Student: What are we starting from, and how does the binder sit?

The target, an Fe2OG dioxygenase domain-containing protein: MRPNYLTVDDVLTEEEITAIHEKMSPKLTRGKIGNPKDRWKRRSRVAWIANDEEHADVNEVMEKLCGVLRDVSRRHWKVELPVIEPVQYTHYAIGEWYGWHVDVGESAGPHRIVSASVELDDPKDYCGGGLKFFDHTQPNPPRRKGMMTLFPSMMCHKAKTVWWGKRRSLVMWAGFG

The starting minibinder: MDEEWKDIIKQMEQLEKMIKKIEKYIKSPNKNKAFFEILIDQVLRHLRKTIENLEKVIEKEEEEE

Tutor: All structures and outcomes here are computed, so they reflect predictions and no measured affinity. The binder lays two helices against the target. On helix 1, D7 forms a salt bridge with target R39, while M18 and I22 rest against target M154. The connecting loop meets target W77, K78 and F176. On helix 2, F35 sits among target W77, V79, I113 and P152, and R45, H46 and K49 reach the target loop from F134 to H136.

Student: I'll call the best design so far the parent and compare each variant with it. What does N32->T/D41->S do?

Tutor: It is predicted to destabilize the complex. In the binder's loop, threonine keeps the hydrogen bond to the backbone of target W77, loses the one to K78 and adds contact with V79. On helix 2, serine bonds to target N4 as aspartate did. These small shifts don't show which mutation is responsible.

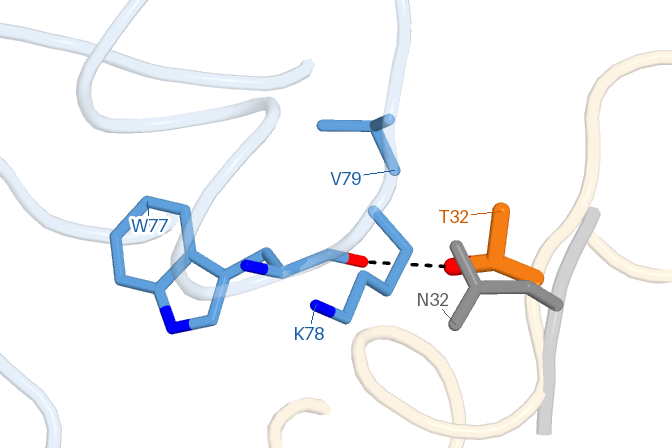
N32->T beside target W77, K78 and V79, with the old side chain gray, the new one orange and target residues blue. Each close-up shows one of several predicted models, with close polar atoms joined by dashes; the text goes by what most predictions agree on, which may be fewer bonds.

Student: And D7->W?

Tutor: The calculation strongly disfavors it. Aspartate pairs with the positive charge of target R39, whereas the model cannot place the tryptophan reliably. Lost charge or added bulk could be the cause.

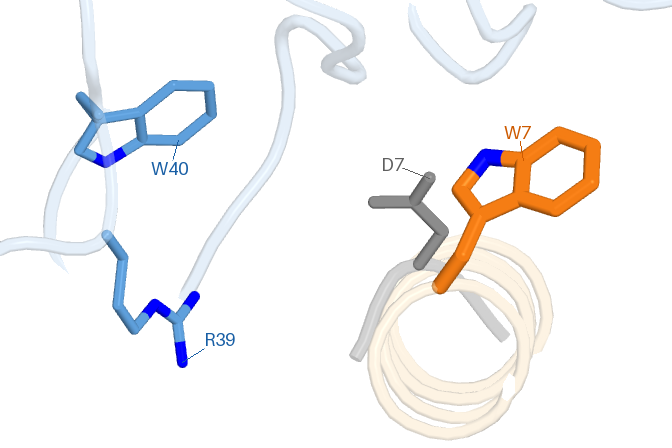
D7->W with target R39 and W40.

Student: What about K49->A?

Tutor: By the model, that variant is less likely to bind. The helix 2 lysine lies against target F134 and H136 and hydrogen-bonds to H136. Alanine keeps only F134, probably because it is too short to reach the histidine.

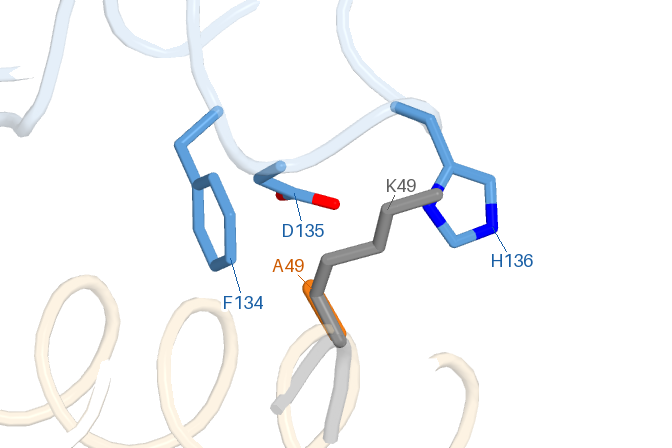
K49->A with target F134, D135 and H136.

Student: How does K21->Q/L39->M fare?

Tutor: It is predicted to stabilize the complex and becomes the parent. On helix 1, glutamine keeps contact with target V104 and the bond to the R112 backbone, but gives up M154 and the P110 backbone. On helix 2, methionine stays on target M154 and leaves P152. Nearby, binder K24 gains target H111, and binder Y25 gains target I113. Removing a positive charge near target R112 may help, though neither mutation is tested alone.

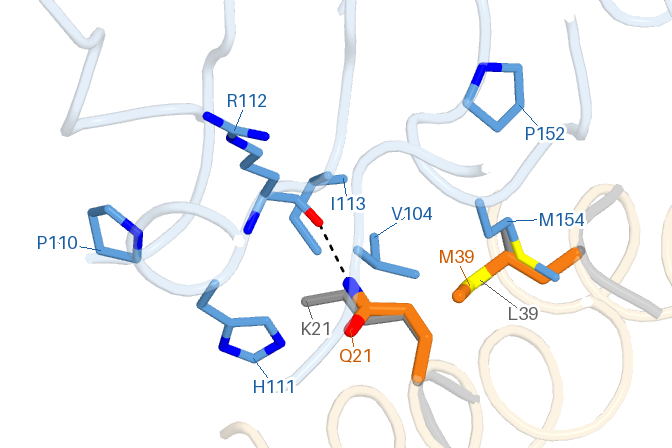
K21->Q/L39->M among target V104, P110, H111, R112, I113, P152 and M154.

Student: What happens with K10->S/E52->S?

Tutor: The prediction is about unchanged, so the parent stays. Serine at 10 loses lysine's packing against target W40 and only grazes K41. Serine at 52 drops a marginal contact with target H136. Neither original contact appears essential.

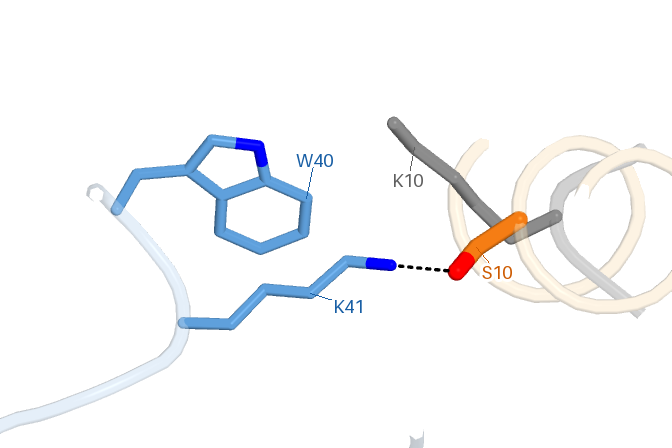
K10->S near target W40 and K41.

Student: And K17->Y/Y25->L?

Tutor: This helix 1 pair is disfavored by the calculation. Lysine at 17 touches target V102, and tyrosine adds V104 and G105, with a bond to the V104 backbone. Leucine at 25 keeps target F176 but loses I113. Binder Q14 and Q21 also lose their bonds to the target backbone. The losses may outweigh the gains, but the two mutations can't be separated.

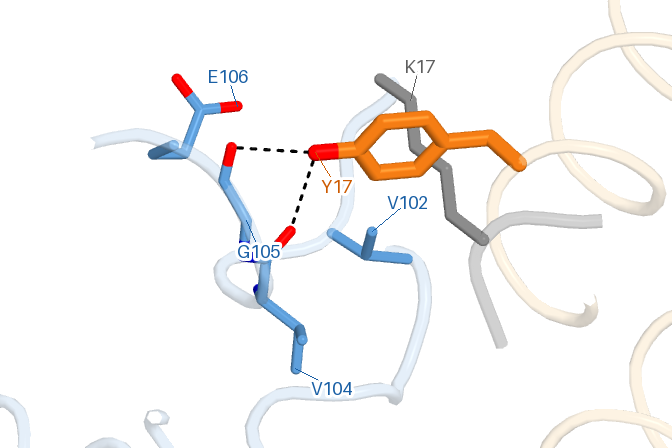
K17->Y along target V102, V104, G105 and E106.

Student: What does Q14->M/F35->L give?

Tutor: A variant less likely to bind, by the model. Glutamine at 14 touches target W40 and bonds to the V102 backbone. Methionine trades that bond for broader packing against target W100, H101, V102 and C156. Meanwhile, leucine at 35 keeps only target V79, losing W77, I113 and P152. Underfilling that hydrophobic patch is a plausible cost, although it isn't isolated here.

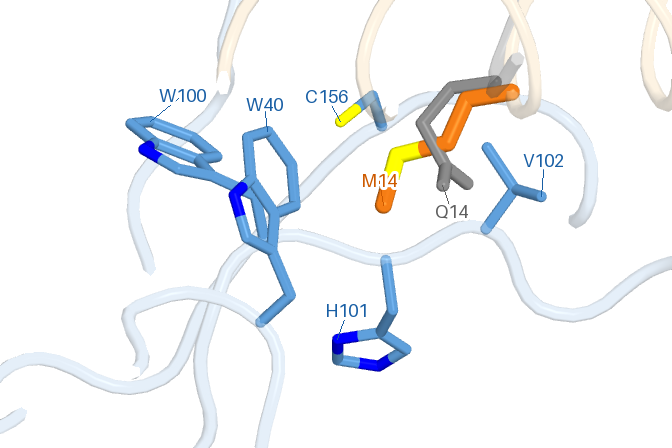
Q14->M among target W40, W100, H101, V102 and C156.

Student: What about N32->T alone?

Tutor: It comes out level with the parent and isn't kept. Threonine again trades the bond to the backbone of target K78 for contact with V79. That casts suspicion on D41->S in the earlier pair, though the parent has changed since.

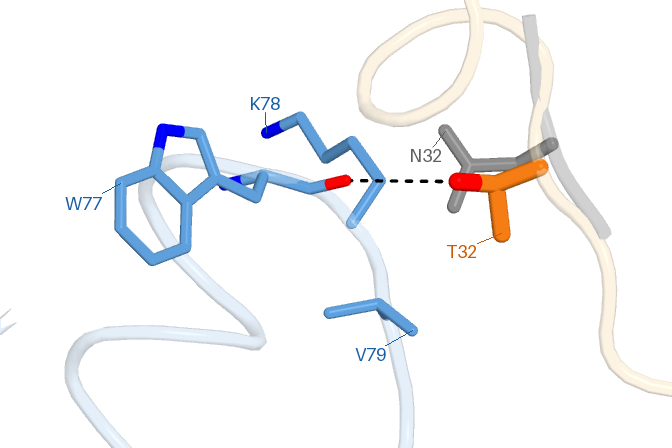
N32->T next to target W77, K78 and V79.

Student: How about I38->F/R45->W?

Tutor: Together they are predicted to destabilize the complex greatly. Phenylalanine at 38 keeps target N4 but exchanges W77 for P152 and M155. Tryptophan at 45 still touches target D135, but loses arginine's salt bridge to it and the contact with target M1. Two bulky rings may fit this face of helix 2 poorly, and the lost charge may add to the cost.

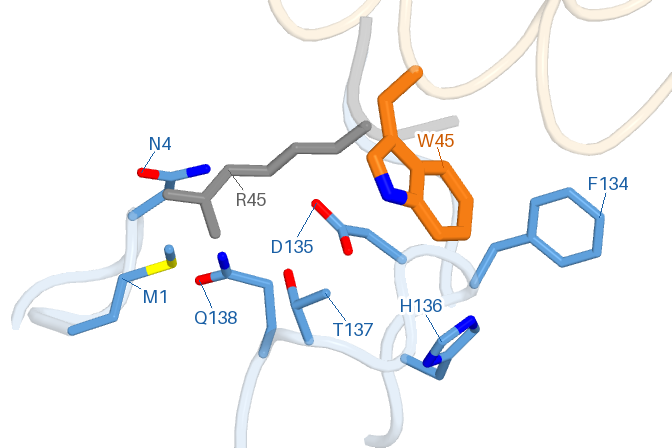
R45->W with target M1, N4 and the stretch from F134 to Q138.

Student: And K10->P?

Tutor: The calculation is indifferent, and the parent stands. Proline gives up target W40 and finds no lasting partner. It often disrupts helices, yet no clear penalty appears, which again suggests that this lysine contributes little.

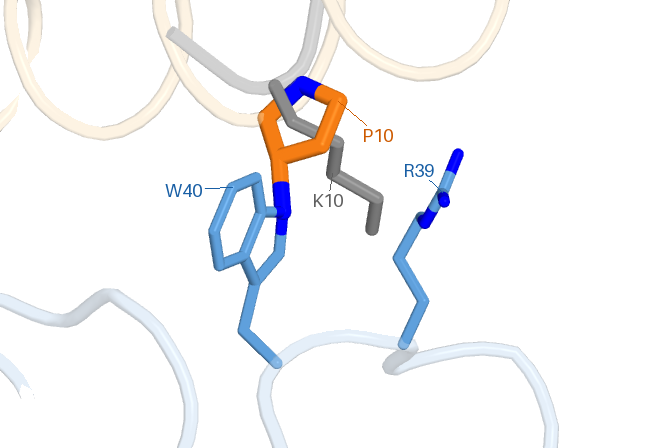
K10->P near target R39 and W40.

Student: What does E52->N do?

Tutor: Predicted stability hardly moves. Glutamate only brushes target H136 and asparagine makes no consistent contact, as expected at the fringe of an interface.

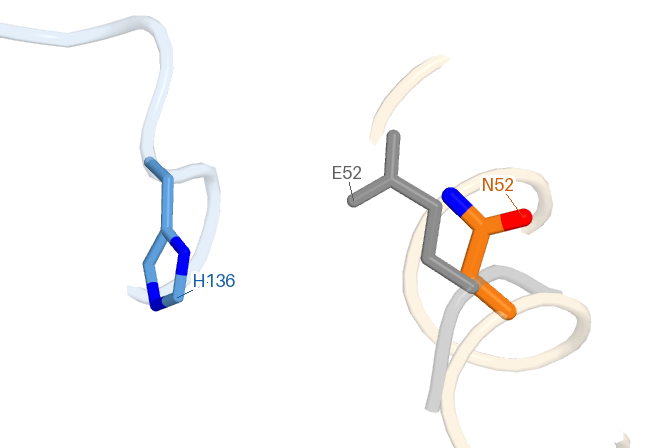
E52->N near target H136.

Student: And I38->M/N53->D?

Tutor: By the model, it is about as likely to bind as the parent, which stays. Methionine preserves isoleucine's contacts with target N4 and W77 and adds P152, so a flexible hydrophobic chain seems acceptable there. Binder position 53 only skims target F134 with either residue.

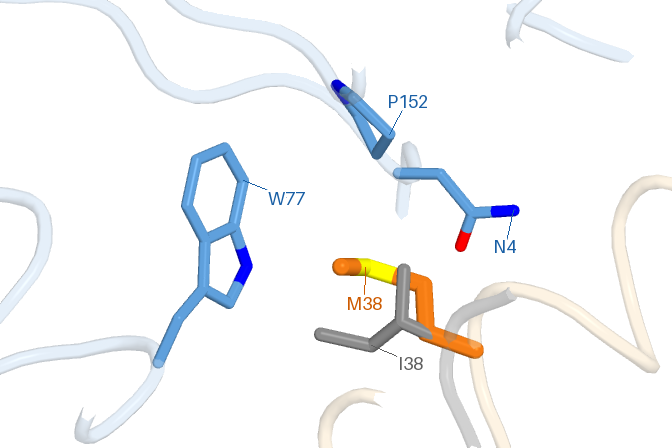
I38->M with target N4, W77 and P152.

Student: What comes of N32->D/D41->W?

Tutor: The pair is neither favored nor disfavored. Aspartate at 32 lies against target W77 and K78 without bonding to their backbones, and tryptophan at 41 loses the bond to target N4. Binder Q42 gains a bond to target D135. The lost bonds may be dispensable, or offset by such shifts.

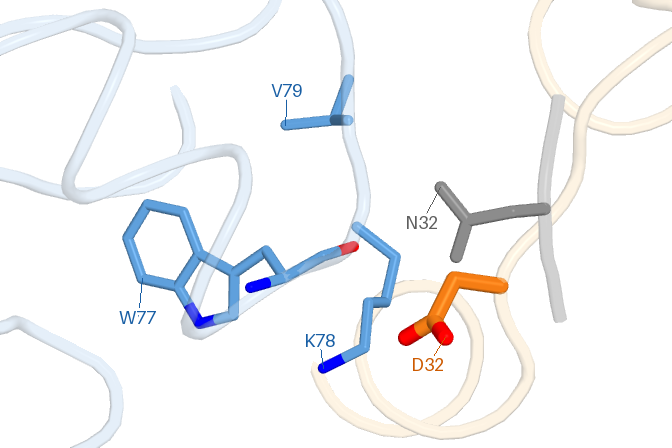
N32->D beside target W77, K78 and V79.

Student: How does K10->H compare?

Tutor: It is favored by the calculation and joins Q21 and M39 in the parent. Where lysine leans on target W40, histidine touches K41 and hydrogen-bonds to the backbone of target W100. Serine and proline make no such bond and bring no gain, so the bond is a reasonable explanation.

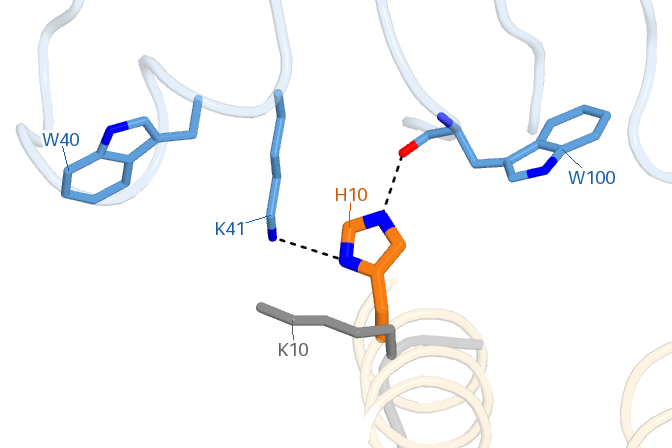
K10->H with target W40, K41 and W100.

Student: What about Q11->E/K24->R?

Tutor: Predicted stability stays about the same, so neither is kept. Glutamate at 11 rests on target F134 as glutamine does. Arginine at 24 keeps target H111 and adds bonds to the backbones of S107, G109 and P110. The contacts don't explain why this brings no benefit.

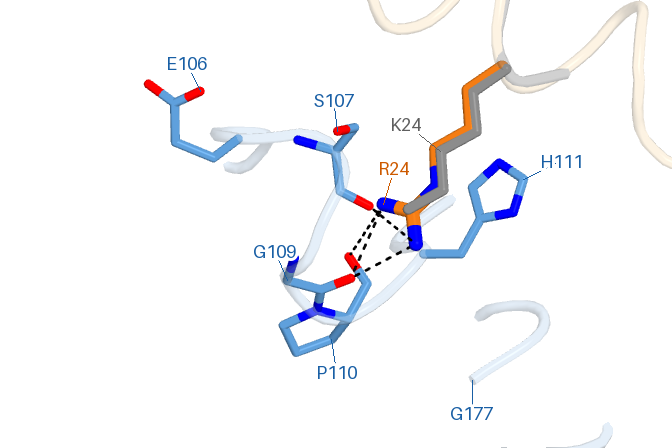
K24->R with target E106, S107, G109, P110, H111 and G177.

Student: And N32->T/Q42->V?

Tutor: This variant is more likely to bind, by the model, and becomes the parent. Threonine keeps the bond to the backbone of target W77 and loses the one to K78. On helix 2, valine touches target N4, M154 and M155, just as glutamine does. Binder F35 gains target V114, while binder R45 loses its salt bridge to target D135. Since N32->T alone is neutral on an earlier parent, I infer that a compact nonpolar chain suits those methionines, although valine isn't tested alone.

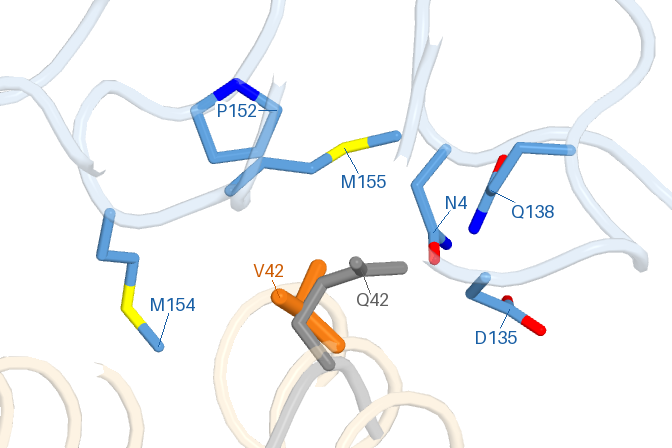
Q42->V among target N4, D135, Q138, P152, M154 and M155.

Student: What does Q14->L/K49->R do?

Tutor: The calculation finds little difference, and the parent is retained. Leucine swaps glutamine's bond to the backbone of target V102 for packing against W100, H101, V102 and C156. Arginine reproduces lysine's contacts with target F134 and H136, hydrogen bond included. Tolerance of a hydrophobic residue at 14 hints that F35->L was the costly partner of Q14->M.

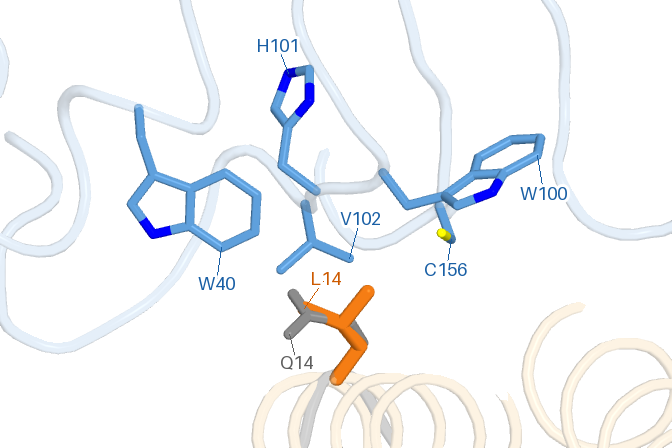
Q14->L with target W40, W100, H101, V102 and C156.

Student: Which design comes out best overall?

Tutor: The one carrying K10->H/K21->Q/N32->T/L39->M/Q42->V. The calculation strongly favors it over the start, and its interface is predicted with confidence.

Its sequence: MDEEWKDIIHQMEQLEKMIKQIEKYIKSPNKTKAFFEIMIDVVLRHLRKTIENLEKVIEKEEEEE

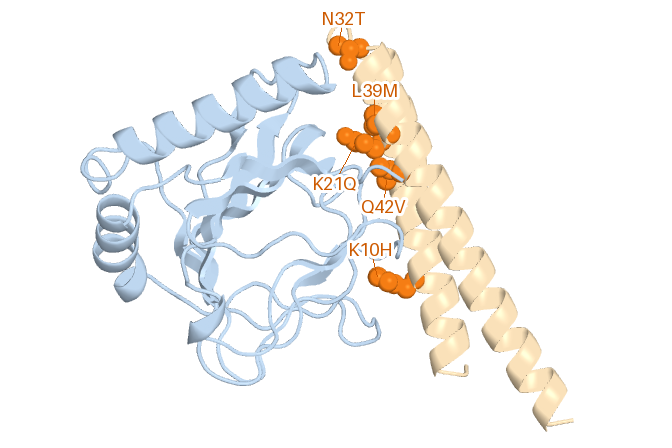
The whole final complex, with the target pale blue, the binder pale orange and side chains that differ from the start as orange spheres.

Student: So what does this target want from a binder?

Tutor: The predictions favor a hydrophobic center. Binder M18, I22, M39 and V42 gather around target M154. Beside them, aromatic side chains seem preferred at binder 35, on the patch around target W77 and P152, and at binder 25, across target I113 and F176. The evidence for these preferences comes from paired mutations.

Around that center, they favor polar groups with particular partners: aspartate at 7 near target R39, histidine at 10 bonding to the backbone of target W100, neutral glutamine at 21 by target R112, and a long hydrogen-bond donor at 49 reaching target H136. Binder positions 32, 52 and 53 appear to tolerate the changes tried.

They argue against tryptophan at 7, alanine at 49 and bulky rings at 38 and 45 together, and less certainly against shrinking the aromatics at 25 and 35. Added contacts alone are a poor guide, since several variants gain them with no predicted gain in binding.